Engineer: The target is a bacterial ArsR family transcriptional regulator: MGATKAYEFSTTENRLAKYAKALAHPARIAILKLLAKKATCQCGDIVEELPLSQSTVSQHLKELKEAGLIKGEIEGAKVCYCIDEKEWKQAQAWINKLFDTYNGGSNCC

The starting nanobody is: EVQLVESGGGLVKPGGSLRLSCAASGFTFSLYIMAWFRQAPGKEREFVSAITFDDLIAYADSVKGRFTISRDNAKNSLYLQMNSLRAEDTAVYYCAAARNYVTNLGEEYFRVWGQGTLVTVSS

Backbone model:
Amino acid sequence: MGATKAYEFSTTENRLAKYAKALAHPARIAILKLLAKKATCQCGDIVEELPLSQSTVSQHLKELKEAGLIKGEIEGAKVCYCIDEKEWKQAQAWINKLFDTYNGGSNCC
Amino acid sequence: EVQLVESGGGLVKPGGSLRLSCAASGFTFSLYIMAWFRQAPGKEREFVSAITFDDLIAYADSVKGRFTISRDNAKNSLYLQMNSLRAEDTAVYYCAAARNYVTNLGEEYFRVWGQGTLVTVSS
């Protein structure tokens, strides 16, 4: 019987991968940088400040929101998005943990 | 062919409940903003509720806490659960759709409309 071990990744790997996947597009990085400059949610067309079509920006906003890095709300008749501060700090912490696992050698390079 | 078809309207007593459905076809439902509007006899059509393609939700103040909008992308269907119905809720209810890049939920941004389903709230 050739049973193959199935690896289940830990919560740590899955959370890291979720955030990394969300960040793995230059358009999403640009959107995040734009939103990170705001004190409040950005309402209306974000696309006016980006070299992307409206439908493309909308799909990227969905990807970022599903990863938890941004949140949305409807204010009056306008759709608005902003950084989810709690989730943002969490993503920073998880990414930093990954980078901190490498200590480097004292005589290397 | 692009279509929205509403169902579930009817006569109900005040305080009662109804669930409206809207079946969509001819477009990629999961990429659309969906909304309910209503028009009472002799009145302008008014916004009731919307749900975006990424599940942001808005309600008119007059229905908050009583109505719940939802969508099922696997079934290409939009729903409106209406509880604690009042006589003022009597209207024809319309399902409407707008493209996912719309950032304003004004009626003029909704390009696809159903034929409507009548809800009557009466003793």

Analyst: All structures and binding outcomes here are computer predictions, not measurements.

Engineer: Numbering each chain sequentially, what comes of changing asparagine 100 to glycine and threonine 103 to serine in the binder's CDR3?

Analyst: Together they are expected to help greatly, and this design becomes the baseline. Gly100 gives up Asn100's backbone hydrogen bond to target Ser58. Ser103 keeps the backbone pairing with target Val79 but rests against Asp45 instead of Gly44. Binder Tyr101 gains contact with target Val47 and hydrogen bonds to the backbones of Ile46 and Gln54, while binder Phe53 leaves target Lys62. The smaller residues may let the loop seat Tyr101 better, though neither can be credited alone.

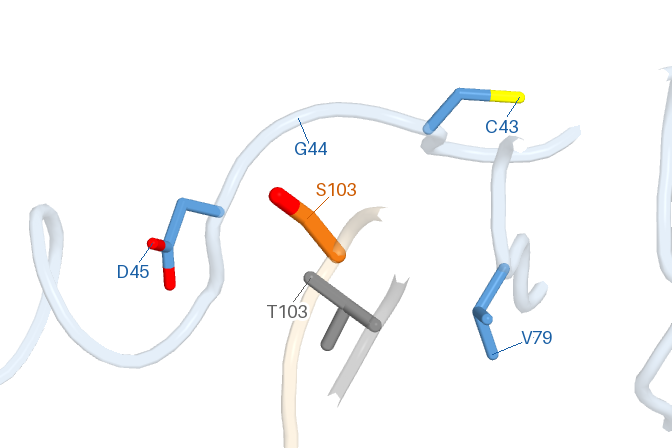
Threonine 103 to serine, with the old side chain gray, the new one orange, and target Cys43, Gly44, Asp45 and Val79 blue. In every panel, a dashed line is a polar contact in that particular model; the text follows the consensus of the predictions, so the two can differ.

Engineer: What about valine 102 to leucine, in the same loop?

Analyst: That is expected to hurt badly, so the baseline stays. Val102 grazes target Gln54 and Val79, whereas leucine grazes Gly44 and Asp45. Binder Tyr101 gains contacts with target Gln54 but loses its hydrogen bond to the Gly44 backbone and its contact with Asp45. Leucine's shape may pull its neighbor out of position.

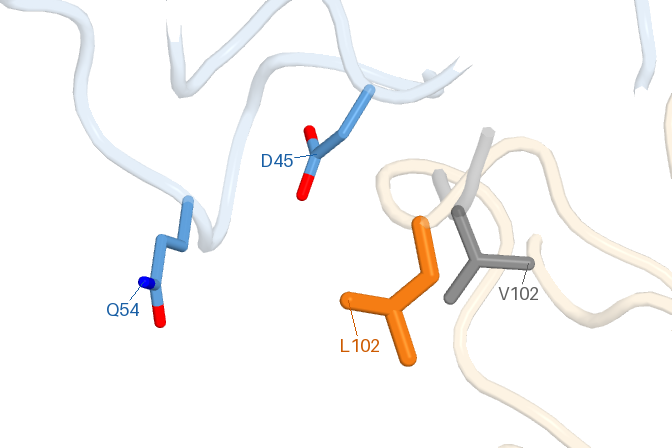
Valine 102 to leucine, with target Asp45 and Gln54.

Engineer: And arginine 99 to glutamine with tyrosine 101 to arginine?

Analyst: The pair is expected to hurt severely and is dropped. Position 99 stays at the fringe either way. Tyr101, however, lies among target Asp45, Ile46, Val47, Val57, Leu61 and Tyr81, and hydrogen bonds to the Gly44 and Ile46 backbones. Arg101 only leans on target Gln54. A flexible, charged side chain probably suits this largely hydrophobic pocket poorly, although the two changes are not separated.

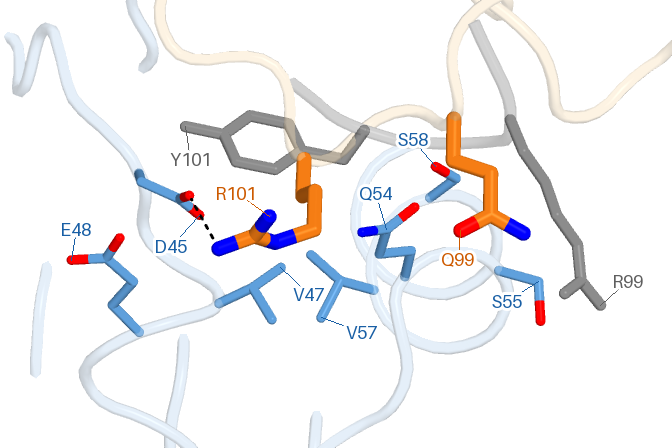
Tyrosine 101 to arginine and arginine 99 to glutamine, with target Asp45, Val47, Gln54, Ser55 and Val57.

Engineer: How does arginine 99 to leucine fare?

Analyst: It is expected to help, and Leu99 joins the baseline. Like arginine, it only brushes target Gln54 and Ser55. The new contact is in CDR1, where binder Leu31 gains a backbone hydrogen bond to target Ser58. The benefit may therefore be indirect, coming from how the loops settle against that helix.

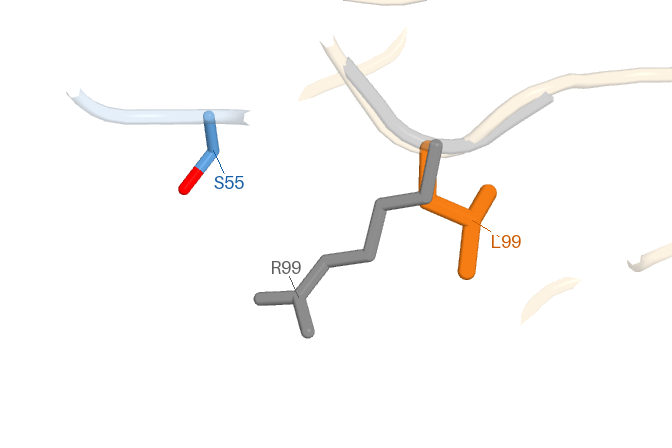
Arginine 99 to leucine, with target Ser55.

Engineer: Suppose the design changes phenylalanine 53 to asparagine in CDR2, and serine 103 to aspartate.

Analyst: This is expected to hurt a great deal, and neither change is kept. In the baseline, Phe53 lies against target Ser58 and Leu61, and Ser103 against target Asp45. The variant has no reliable predicted placement, so its contacts cannot be read. Losing an aromatic surface and putting a negative charge beside target Asp45 are both plausible causes.

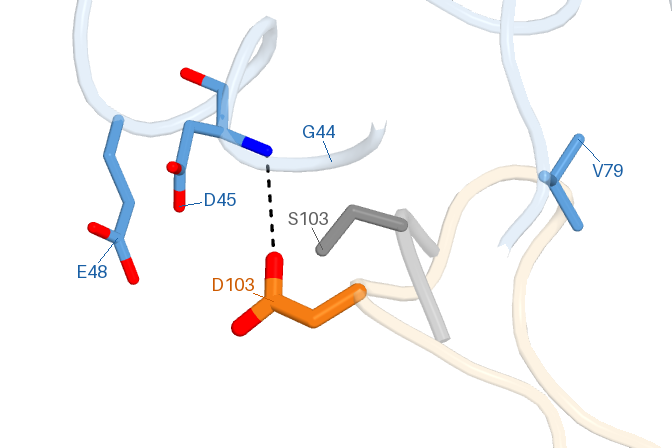
Serine 103 to aspartate, with target Gly44, Asp45, Glu48 and Val79.

Engineer: What does valine 102 to tyrosine do?

Analyst: It is expected to hurt substantially, so valine remains. Tyrosine makes fuller contact with target Gln54, but binder Tyr101 loses hydrogen bonds to target Ile46 and Gln54, and binder Asn104 loses touch with target Ala77. The large ring seems to gain its contact at the expense of the surrounding loop.

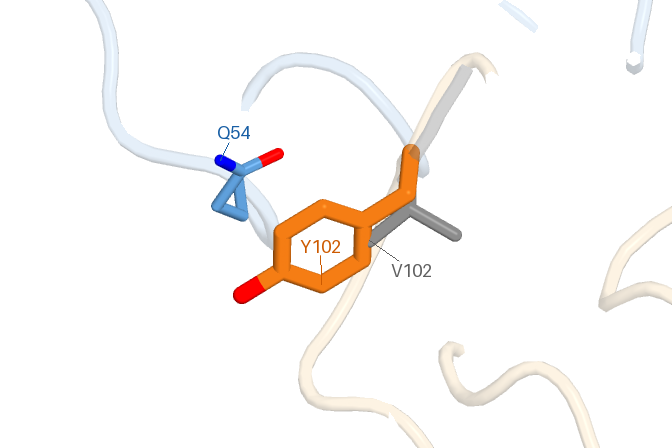
Valine 102 to tyrosine, with target Gln54.

Engineer: Over in CDR1, what about tyrosine 32 to serine?

Analyst: Serine is expected to help and is carried into the baseline. Neither residue touches the target consistently, so the contacts do not explain the gain.

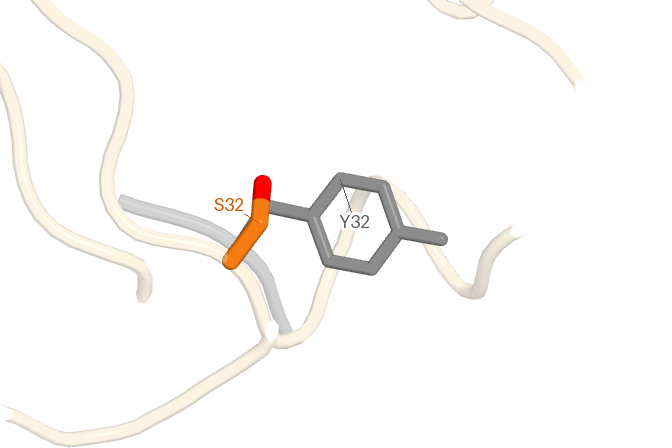
Tyrosine 32 to serine, with no target residue near enough to draw.

Engineer: And alanine 58 to glycine, in the binder's CDR2?

Analyst: Little difference is expected, and the baseline keeps alanine. Ala58 sits against target Ile74, which glycine hardly reaches without the methyl group. That small contact appears dispensable, perhaps because binder Leu56 and Leu105 also cover Ile74.

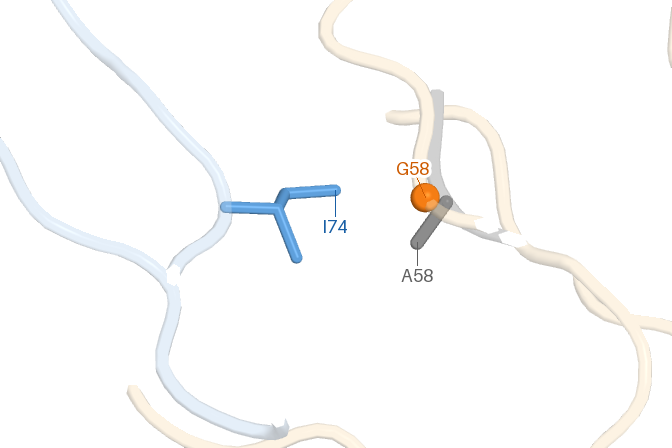
Alanine 58 to glycine, with target Ile74.

Engineer: How does serine 103 to methionine compare?

Analyst: It is expected to be neutral, so serine stays. Both residues touch target Asp45 and pair backbone to backbone with target Val79. That bond uses no side-chain atoms, which may be why a longer, uncharged residue is tolerated without adding anything.

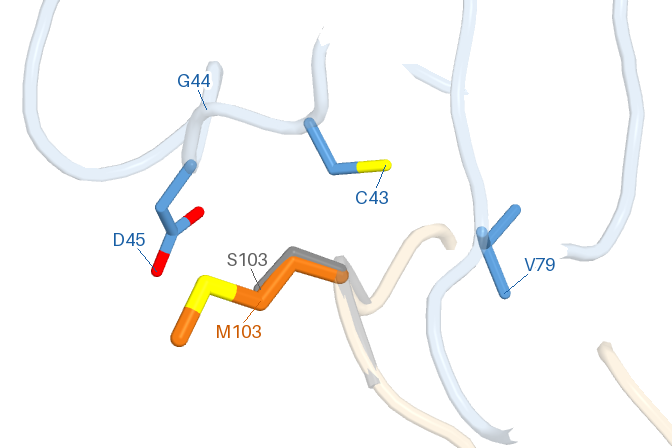
Serine 103 to methionine, with target Cys43, Gly44, Asp45 and Val79.

Engineer: What happens with aspartate 54 to leucine in CDR2, plus glycine 100 to proline?

Analyst: These are expected to hurt heavily, leaving the baseline in place. Binder Asp54 forms a salt bridge with target Lys65 and hydrogen bonds to Lys65 and Tyr81. Leucine touches both, and Lys62, but makes none of those bonds. Pro100, like glycine, only skims the target, yet binder Tyr101 loses its hold on target Ile46, and binder Leu31 its bond to target Ser58. The lost charge pairing, a stiffer CDR3, or both could be responsible.

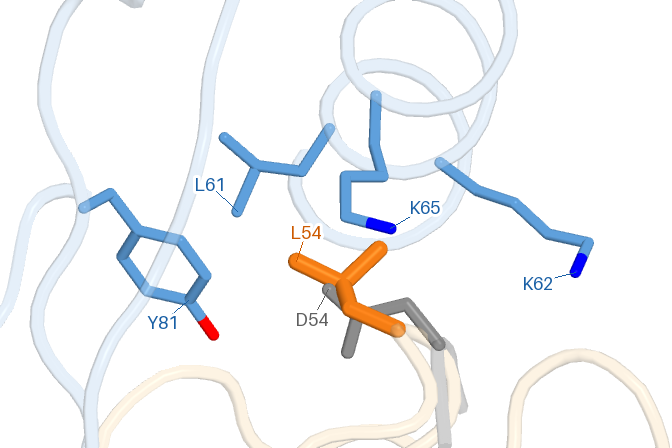
Aspartate 54 to leucine, with target Leu61, Lys62, Lys65 and Tyr81.

Engineer: What about leucine 99 to valine?

Analyst: It is expected neither to help nor to hurt, and is not adopted. Leucine now brushes only target Ser55, while valine brushes Gln54 too. Neither offers much contact with these polar residues.

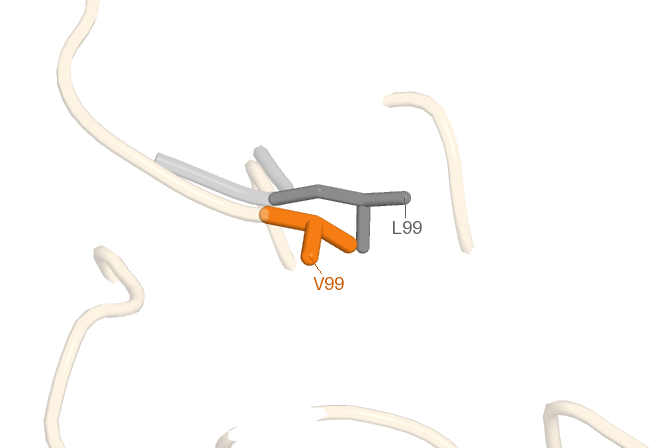
Leucine 99 to valine, with no target residue close enough to show.

Engineer: And a larger side chain, leucine 99 to phenylalanine?

Analyst: Predicted binding is about the same, so leucine stays. The ring makes only glancing contact with target Gln54 and Ser55, suggesting there is no pocket here for the extra bulk to fill.

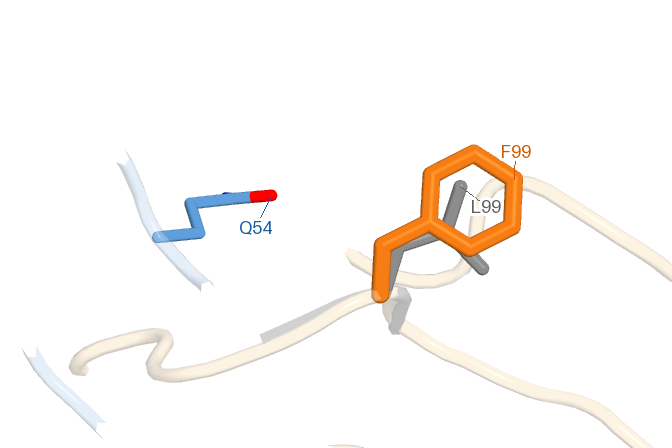
Leucine 99 to phenylalanine, with target Gln54.

Engineer: How does valine 102 to isoleucine come out?

Analyst: No real effect is expected, and the baseline holds. Isoleucine keeps valine's light contacts with target Gln54 and Val79. Both branch at the beta carbon, unlike leucine and tyrosine, so that shape may support the loop conformation that positions binder Tyr101.

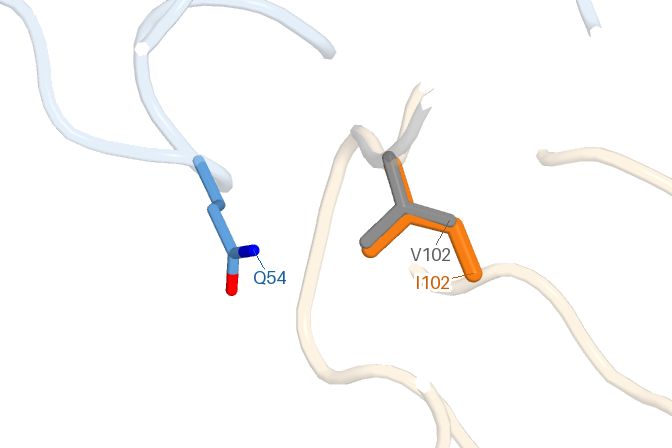
Valine 102 to isoleucine, with target Gln54.

Engineer: What follows from leucine 31 to asparagine together with leucine 99 to arginine?

Analyst: The design is expected to roughly match the baseline and does not replace it. Leu31 lies along target Ser55, Ser58 and Gln59. Asparagine keeps the backbone bond to Ser58 and adds hydrogen bonds to target Ser55 and Lys62. Arg99 stays peripheral, and binder Tyr101 loses a backbone hydrogen bond to target Gln54. New polar bonds may merely repay the cost of shedding water, or the two changes may offset each other.

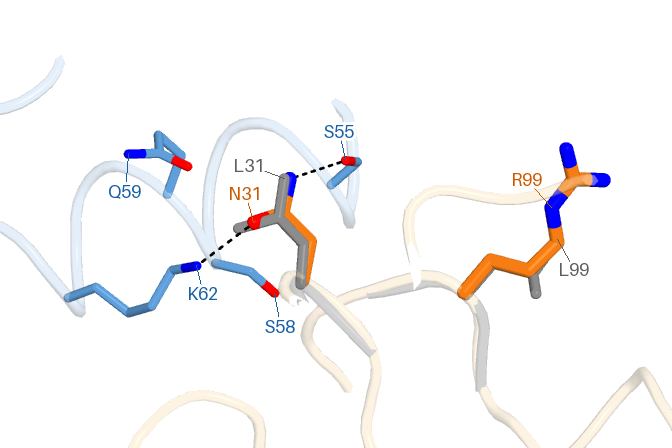
Leucine 31 to asparagine and leucine 99 to arginine, with target Ser55, Ser58, Gln59 and Lys62.

Engineer: And leucine 99 to glutamine?

Analyst: That is expected to make little difference, so Leu99 remains. Both residues scarcely reach target Ser55. Since a polar side chain does about as well, leucine's earlier advantage over arginine is unlikely to come from hydrophobic contact with the target.

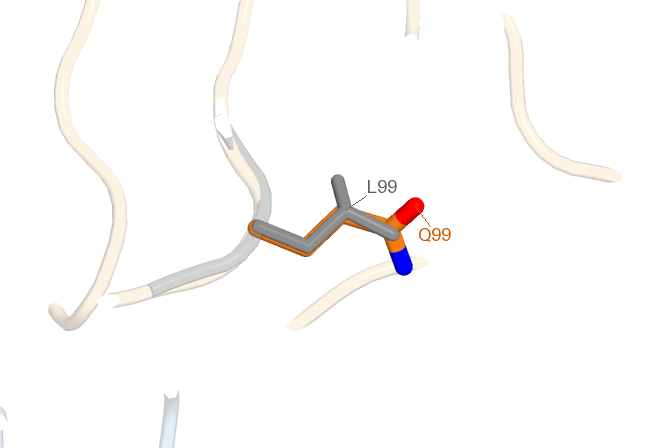
Leucine 99 to glutamine, with no target residue within drawing range.

Engineer: What does phenylalanine 53 to methionine do?

Analyst: Binding is predicted to stay level, and the baseline keeps phenylalanine. Methionine preserves the contacts with target Ser58 and Leu61 and also reaches Lys62, to which binder Ser30 gains a backbone hydrogen bond. A sizeable nonpolar side chain seems sufficient here, with or without a ring.

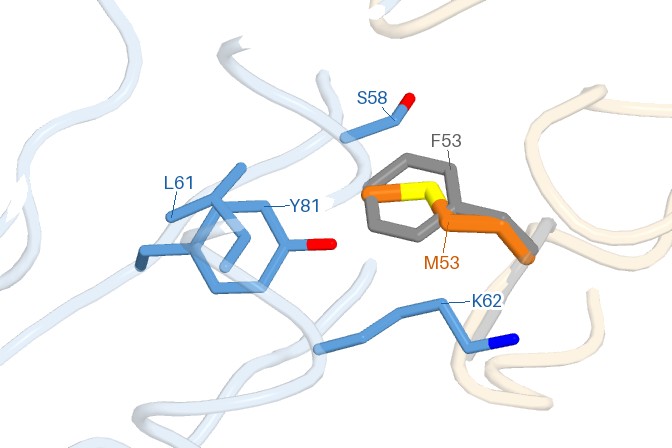
Phenylalanine 53 to methionine, with target Ser58, Leu61, Lys62 and Tyr81.

Engineer: How about leucine 31 to asparagine with tyrosine 101 to phenylalanine?

Analyst: Overall the pair is expected to be neutral, and it is not carried forward. Asn31 again hydrogen bonds to target Ser55, Ser58 and Lys62. Lacking the hydroxyl, Phe101 loses the bonds to the target's Gly44 and Ile46 backbones, along with the Asp45 and Val47 contacts, but still nestles among Ile46, Val57, Leu61 and Tyr81. The ring may matter more than the hydroxyl, though gains around Asn31 could mask a loss.

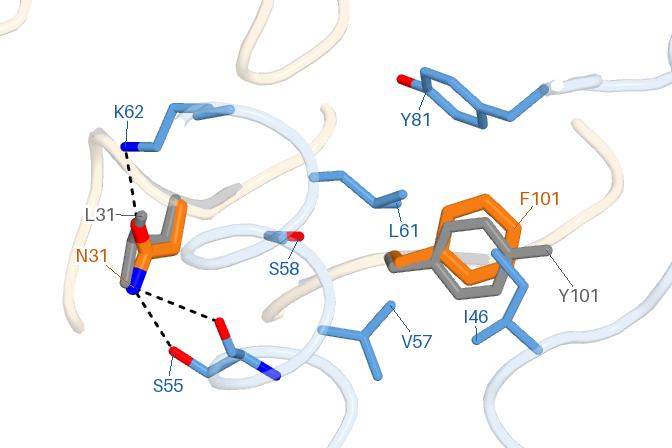
Tyrosine 101 to phenylalanine and leucine 31 to asparagine, with target Ile46, Ser55, Val57, Leu61, Lys62 and Tyr81.

Engineer: Which design is best overall?

Analyst: The standing baseline, which is predicted to bind far better than the start. It combines tyrosine 32 to serine, arginine 99 to leucine, asparagine 100 to glycine and threonine 103 to serine.

Its sequence is: EVQLVESGGGLVKPGGSLRLSCAASGFTFSLSIMAWFRQAPGKEREFVSAITFDDLIAYADSVKGRFTISRDNAKNSLYLQMNSLRAEDTAVYYCAAALGYVSNLGEEYFRVWGQGTLVTVSS

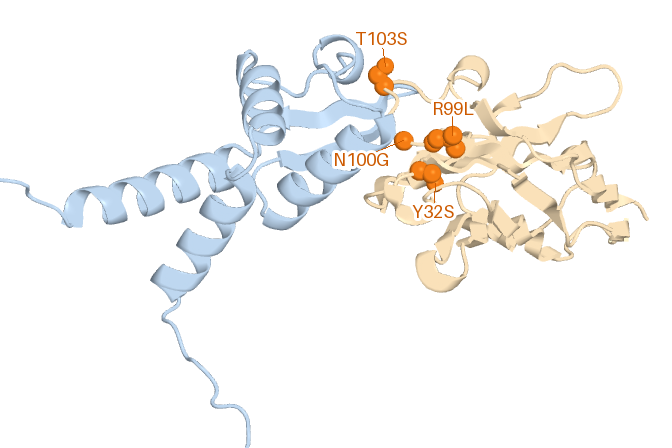
The whole final complex, with the target pale blue, the binder pale orange, and side chains that differ from the start as orange spheres.

Engineer: So what does this target want from a binder?

Analyst: The predictions favor an aromatic ring at binder position 101, seated among target Ile46, Val57, Leu61 and Tyr81. Around it they favor glycine at 100, valine or isoleucine at 102, and an uncharged serine or methionine at 103, whose backbone pairs with target Val79. Binder Leu105 and Leu56, never varied, cover the strand around target Ile74.

In CDR2, the favored designs have phenylalanine or methionine at 53 against target Leu61, and aspartate at 54 facing target Lys65 and Tyr81. In CDR1, position 31 bonds through its backbone to target Ser58, and serine is preferred to tyrosine at 32. Binder position 99 accepts varied uncharged residues.

The predictions disfavor leucine or tyrosine at 102. From paired changes only, they also caution against asparagine at 53, leucine at 54, proline at 100, arginine at 101 and aspartate at 103.